Engineer: The target is a protein-tyrosine-phosphatase: MIHVTFVCTGNICRSPMAERIFAEHVRREGLGDRVRVTSAGTHGYHVGDGADPRTDKVLEAAGYPTGHRAAQVGDDHLSADLVVPLDTGHDRILARLGVPAERRRLLRSFDPRADGDSVPDPYYGDVTDFELVRDQIEAAVPGLLDWVREN

The starting nanobody is: EVQLVESGGGLVRAGGSLRLSCAASLRSPDLYILDFGWFRQDPGKEREFVAAIDWEFGSTSYPDSVKGRFTISKDNARNAVYLQMNNLKPEDTAVYYCAVDIMDLARKTLKVYWGQGTQVTVSS

A model of the two together, with the target as the first chain:
């Protein structure tokens, strides 16, 4: 079973959205028995909390499931076949924790049309910032699916 | 490995001010502070985020409920954070907890440590 995990800061905004979106596309493609999708945060403040209400709102509006509970990065996530940081800050922390470069890929690197490396933190913005995050994650989904099919 | 010592709580009248302090003792040179902050909670209620400061870059964050009234600051030499709470309201009454996110480069782990809490009571 291939393990893909998404990492952001608190695991309430960006990485839960990525987990929910990608897990749903994995299911729609008939890959659910081959791919395990998780997410976690580099920081532990929100462990046990639900996702940000704005995360849930934009997921529901696009027909994706909700119900995420925040977790902090642990051994399970660090051992994943693919560790997907949402921004370059998350990537640097994962590198310091010993995740080799060949298992770390920025989320936006899976979108060939991306104009940057990072998904911006929407926390201090409004729902349109969360919609941008959703759109950027969705744009990366085809590349993520290609990766899991080839690995 | 990490010990947190909180102080500065107490009883104050509405409109008053308090300053909370929290110092982290790091027992190894391989321990690094990522983020340091404050949360609050009344019994039977959900924990509420109050303030945090990014240790490397010094950027601060606050929810709308305290923005403009509360200020977090740090002292790198002491591994300490302070919460200046101005224009206090009865709604600010809670147990306040400091919390620190630590990266342990020897063990390759991330862990959050919580203080024991200090009571803040705002009387009308």
């Amino acid at each position: 079973m291939i393990h893909v995990t998404f990492v952001c800061t608190g695991n309430i905004c960006r990485s839960p959205m990525a987990e929910r979106i990608f897990a749903e596309h994995v299911r729609r493609e008939g890959l659910g028995d081959r791919v395990r999708v998780t997410s976690a945060g580099t920081h532990g403040y929100h462990v046990g909390d639900g996702a940000d209400p704005r995360t849930d709102k934009v997921l529901e509006a696009a027909g994706y499931p909700t119900g995420h509970r925040a977790a902090q990065v642990g051994d399970d996530h660090l051992s994943a076949d693919l560790v997907v940081p949402l921004d370059t800050g998350h990537d640097r922390i994962l590198a310091r924790l010993g995740v080799p470069a060949e298992r770390r890929r920025l989320l936006r690197s899976f979108d060939p049309r991306a104009d940057g490396d990072s998904v911006p933190d929407p926390y201090y913005g409004d729902v349109t910032d969360f919609e941008l995050v959703r759109d950027q994650i969705e744009a990366a989904v085809p590349g993520l699916l290609d990766w899991v099919r080839e690995n | 490995e990490v010990q947190l010592v909180e102080s500065g709580g107490g009883l104050v009248r509405a409109g008053g001010s308090l300053r909370l302090s929290c110092a982290a003792s790091l027992r190894s040179p391989d321990l690094y502070i990522l983020d340091f902050g404050w949360f609050r909670q009344d019994p039977g209620k959900e924990r509420e985020f109050v303030a945090a400061i990014d240790w490397e870059f010094g950027s601060t964050s606050y929810p709308d409920s305290v923005k403009g009234r509360f200020t977090i600051s740090k002292d790198n030499a002491r591994n300490a954070v302070y919460l200046q709470m101005n224009n206090l309201k009865p709604e600010d009454t809670a147990v306040y907890y400091c919390a620190v996110d630590i990266m342990d480069l020897a063990r390759k782990t991330l862990k959050v440590y919580w203080g024991q809490g200090t009571q803040v009571t705002v009387s009308s």

How does it sit?

Analyst: All structures and binding effects here are computed, not measured. Numbering is sequential, rather than by an antibody scheme. The binder's CDR1, CDR3 and framework surround the target's H43–Y45 loop. CDR3 also reaches the target helix bearing I93, R96 and L97, while CDR2 meets target Y124.

Engineer: Binder M103 rests against target R96 and L97. Does M to I at position 103 gain or lose affinity?

Analyst: Neither; predicted affinity is conserved, so the parent sequence, our best so far, stays. Isoleucine touches the same residues, suggesting either hydrophobic side chain serves.

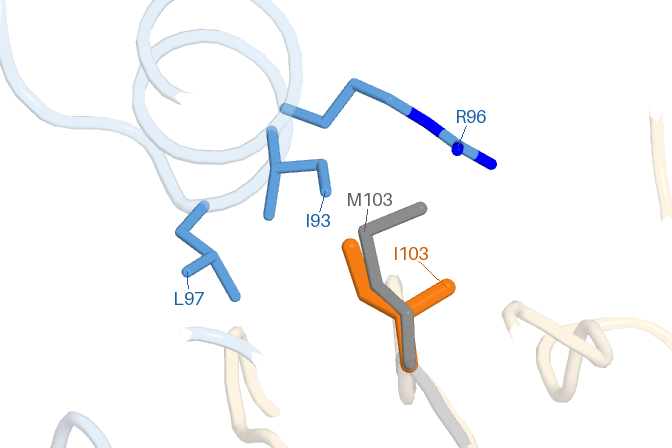
M to I at position 103, with the old side chain gray, the new orange, and target I93, R96 and L97 blue. Only one of the repeated predictions is pictured each time, with dashes for its possible hydrogen bonds; some don't hold up in repeat predictions, and the text doesn't count them.

Engineer: Binder L110 nestles among target T42, Q72, V73, I93 and L97. How does L to M at position 110 stack up?

Analyst: Far behind the parent sequence in predicted binding. No reliable pose emerges. This pocket may need leucine's branched shape rather than a longer, flexible chain.

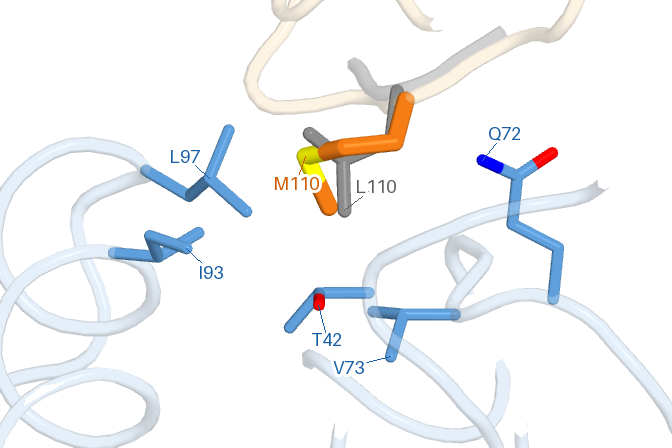
L to M at position 110, overlaid on the parent pose beside target T42, Q72, V73, I93 and L97.

Engineer: Binder V112 lies against target G44 and Y45. Should V to D at position 112 be avoided?

Analyst: Yes, predicted binding drops sharply. The variant cannot be placed confidently, perhaps because burying a carboxylate against that loop is costly.

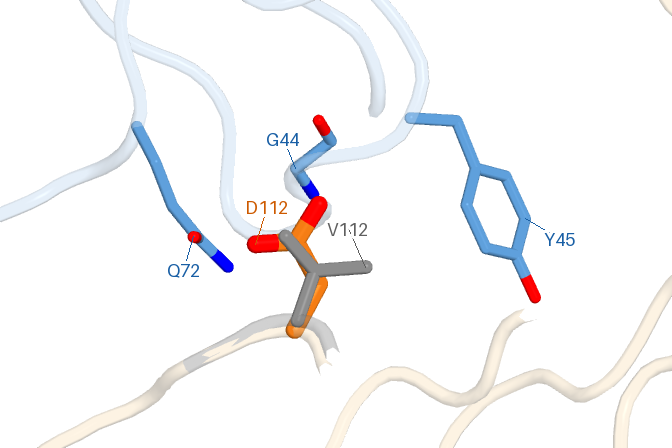
V to D at position 112, overlaid on the parent pose beside target G44, Y45 and Q72.

Engineer: Take D to E at position 101, L to I at 105 and L to Q at 110. D101 touches target H43 and Y45 and hydrogen-bonds to Q72 and the G44 backbone. Binder L105 meets target R96, and L110 fills its pocket. Is this worth synthesizing for tighter binding?

Analyst: No, it is predicted to bind far worse. Its pose is uncertain. Polar glutamine plausibly suits the largely hydrophobic pocket poorly, but no substitution is isolated.

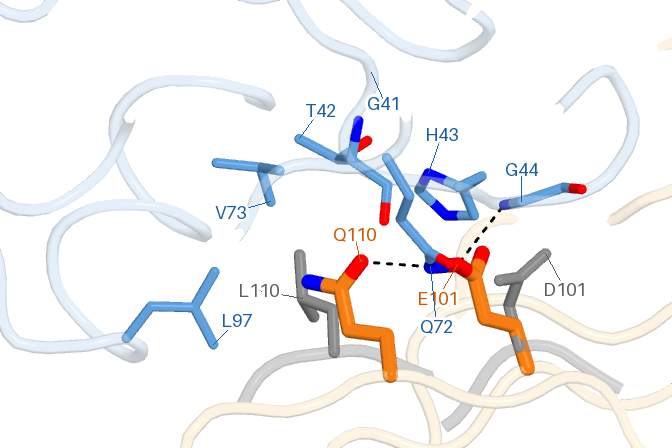
L to Q at position 110 and D to E at 101, near target T42, H43, G44, Q72 and V73.

Engineer: Binder K111 only grazes target Q72. Is K to N at position 111 harmful or helpful?

Analyst: Neither; it is computed to be roughly neutral. Asparagine is equally peripheral, so the charge seems dispensable. The parent sequence stays.

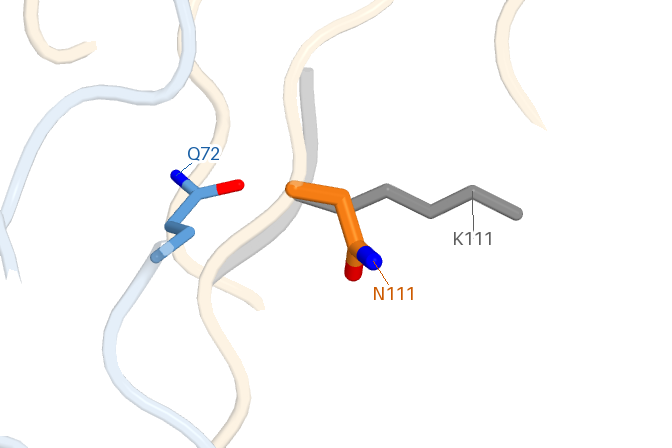
K to N at position 111, beside target Q72.

Engineer: Consider S to G at position 61, M to I at 103 and T to S at 109. Serine contacts and hydrogen-bonds to target Y124, methionine meets R96 and L97, and threonine brushes L97. Is affinity gained or lost?

Analyst: It gains predicted affinity and becomes the parent sequence. G61 loses the hydrogen bond, the other two keep their contacts, and binder F49 now meets target Y123 and Y124. Glycine may let the framework settle closer. The isoleucine was neutral alone, but the credit cannot be assigned further.

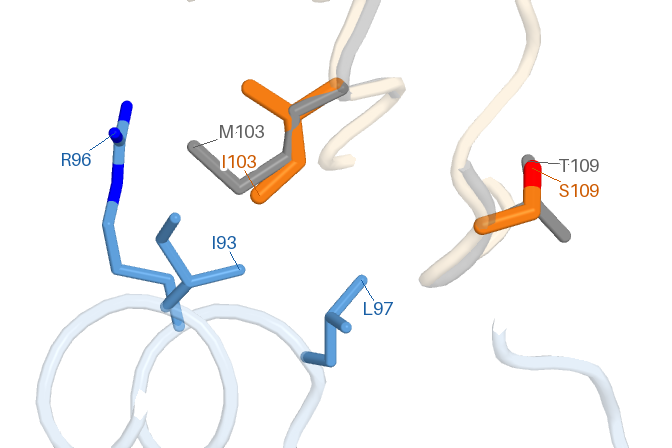
M to I at position 103 and T to S at 109, near target I93, R96 and L97.

Engineer: How do L to V at position 34, D to L at 101 and K to P at 108 compare together? L34 touches target H43, D101 bridges target G44 and Q72, and K108 contacts target L97 and hydrogen-bonds to the R96 backbone.

Analyst: Far behind on predicted binding. V34 shifts to target I93, L101 keeps only target H43, and P108 only target L97. Binder Y32 and E56 engage target R96, but F49 and L110 lose some packing. Removing position 101's hydrogen bonds may let the binder slip, though the substitutions are confounded.

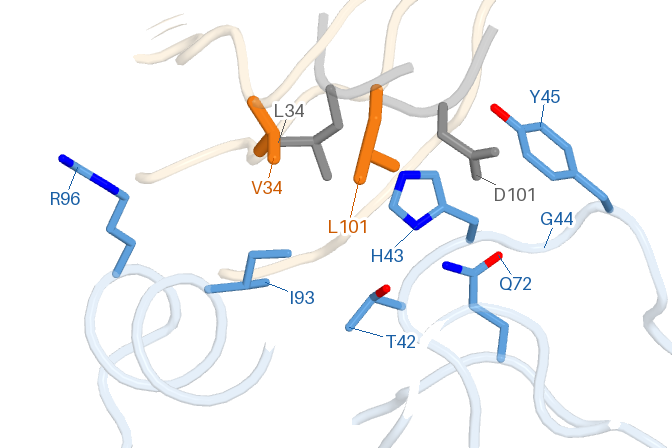
D to L at position 101 and L to V at 34, near target H43, G44, Q72 and I93.

Engineer: Should I avoid combining Y to F at position 32, L to I at 105 and K to R at 108? Tyrosine skims target R96, leucine rests on it, and lysine bonds to its backbone.

Analyst: Yes, predicted binding drops. F32 and I105 only brush target R96, while R108 loses the hydrogen bond and lies against target L97 and G98. Looser packing at 105 is one possible cause.

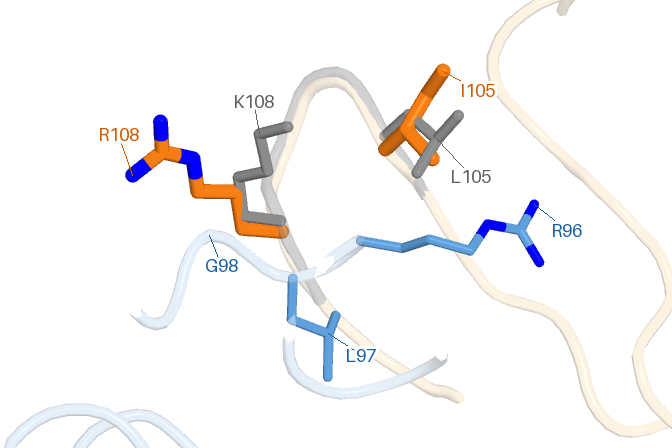
K to R at position 108 and L to I at 105, near target R96, L97 and G98.

Engineer: Is a variant with Y to F at position 32, D to N at 101 and L to P at 110 worth making? The old residues respectively graze target R96, bridge G44 and Q72, and fill the pocket by V73.

Analyst: No, it is expected to bind far worse. There is no dependable pose. Proline could both underfill the pocket and distort CDR3, although the other substitutions may contribute.

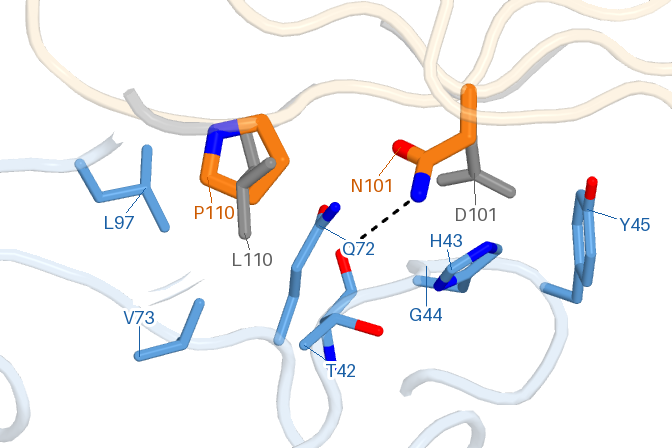
L to P at position 110 and D to N at 101, near target T42, G44, Q72 and V73.

Engineer: Are L to F at position 34, G to A at 61 and L to N at 110 harmful or helpful together? L34 contacts target H43, G61 skims target Y124, and L110 occupies the pocket.

Analyst: Very harmful, by prediction. The complex has no trustworthy arrangement. Losing L110 is again a suspect, since asparagine is short and polar, but it is not the only change.

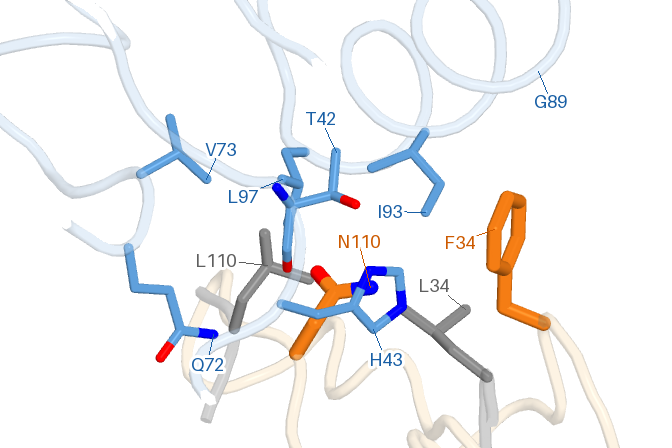
L to N at position 110 and L to F at 34, near target T42, H43, V73 and L97.

Engineer: Take G to S at position 61, D to Q at 101 and V to A at 112. Glycine brushes target Y124, aspartate bonds to G44 and Q72, and valine touches G44 and Y45. Does affinity rise or fall?

Analyst: Neither; modelled affinity holds, and the parent sequence stays. S61 rests on target Y124, A112 keeps valine's contacts, and Q101 adds a backbone hydrogen bond to target Y45. Binder L34 loses target H43. Gains and losses may cancel.

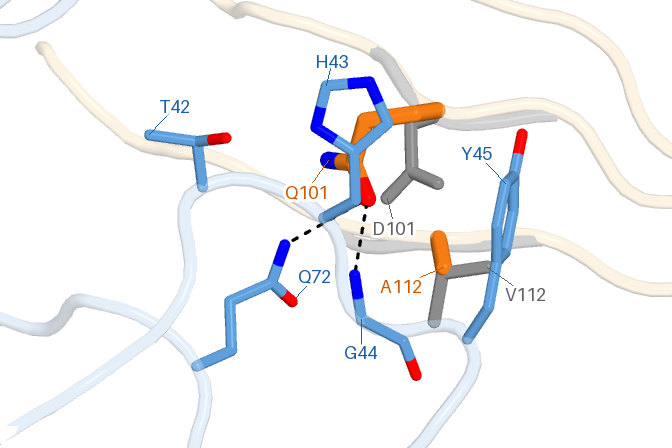
D to Q at position 101 and V to A at 112, near target H43, G44, Y45 and Q72.

Engineer: Binder S109 hardly reaches target L97. How does S to W at position 109 stack up?

Analyst: Far behind in predicted binding. Tryptophan also hardly reaches L97, so the contacts do not explain the loss.

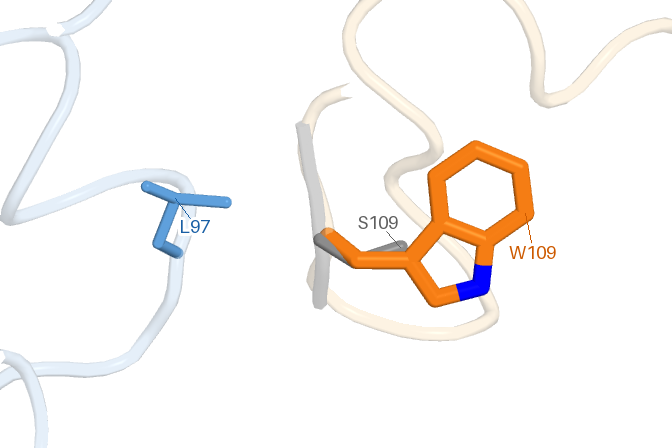
S to W at position 109, beside target L97.

Engineer: Binder D35 sits against target H43. Should D to S at position 35 be avoided?

Analyst: No, it boosts predicted binding and joins the parent sequence. Serine hydrogen-bonds to H43, although binder F49 loses its packing against target Y124. A small, neutral hydroxyl probably fits this loop better than a carboxylate.

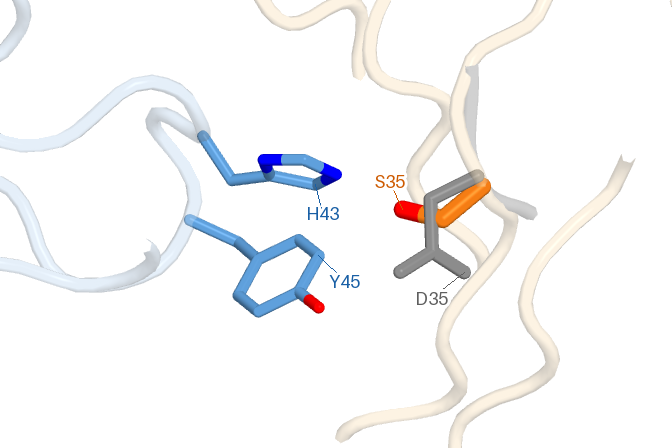
D to S at position 35, beside target H43 and Y45.

Engineer: Binder K108 touches target L97 and bonds to the R96 backbone. Is K to R at position 108 alone worth synthesizing?

Analyst: Probably not; predicted binding looks unchanged, so lysine stays. Arginine keeps L97 and trades the hydrogen bond for contact with target G98. The earlier loss involving this substitution therefore likely arose from position 32, position 105 or the combination.

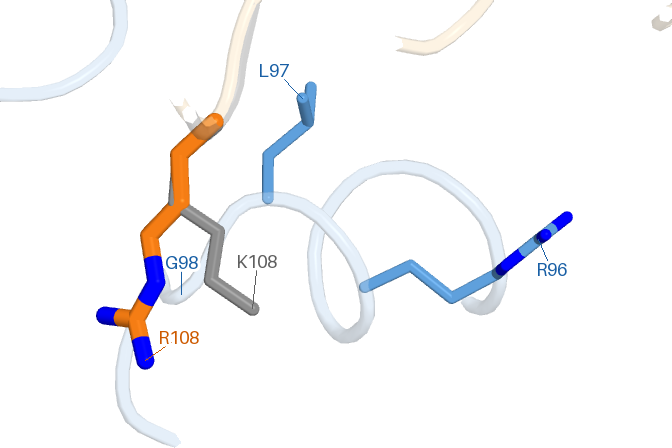
K to R at position 108, beside target R96, L97 and G98.

Engineer: Binder D101 now touches target H43 and hydrogen-bonds to G44 and Q72. Is D to Q at position 101 harmful or helpful alone?

Analyst: Helpful, by prediction, and it is carried forward. Glutamine keeps those contacts and adds packing and a backbone hydrogen bond with target Y45. Binder S35 also gains hydrogen bonds to Y45. The longer, neutral amide seems to seat the loop better, a benefit perhaps masked earlier by the accompanying substitutions or by D35.

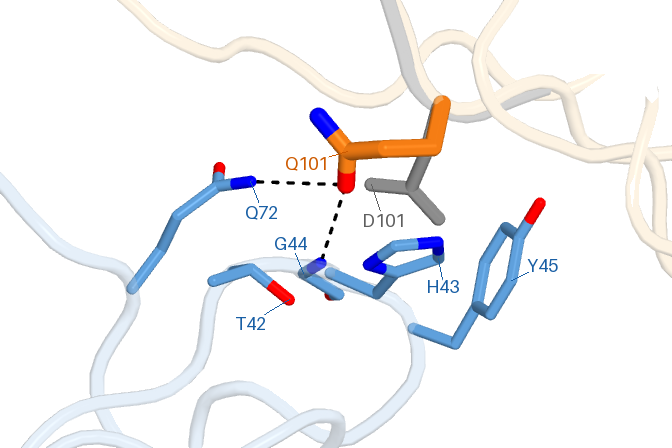
D to Q at position 101, beside target T42, H43, G44, Y45 and Q72.

Engineer: Which design is best overall?

Analyst: The one carrying S35, G61, Q101, I103 and S109, predicted to bind far better than the start, with a confidently modelled interface: EVQLVESGGGLVRAGGSLRLSCAASLRSPDLYILSFGWFRQDPGKEREFVAAIDWEFGSTGYPDSVKGRFTISKDNARNAVYLQMNNLKPEDTAVYYCAVQIIDLARKSLKVYWGQGTQVTVSS

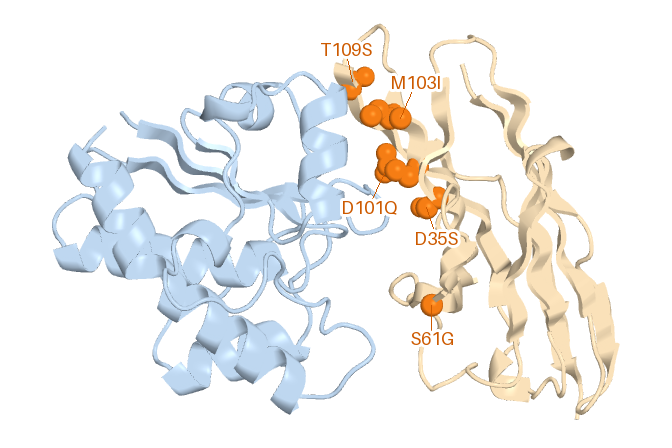
The final complex, with the target pale blue, the binder pale orange and side chains differing from the start as orange spheres.

Engineer: What does this target want from a binder?

Analyst: The predictions favor neutral hydrogen-bonding partners for the target's H43–Y45 loop and Q72: serine at binder position 35 and glutamine at 101. Binder F39, A99, V112 and W114 give target Y45 a hydrophobic surround.

They also favor leucine at 110, against target T42, Q72, V73 and L97. Every variant replacing it fares far worse, even with methionine alone. Along the target's R96 and L97, methionine or isoleucine serves at 103 and lysine or arginine at 108, while leucine is the safer choice at 105. Glycine at 61 may help binder F49 reach target Y123 and Y124, though its effect is not isolated.

The predictions argue against aspartate at 112, tryptophan's bulk at 109 and, less certainly, a nonpolar side chain at 101.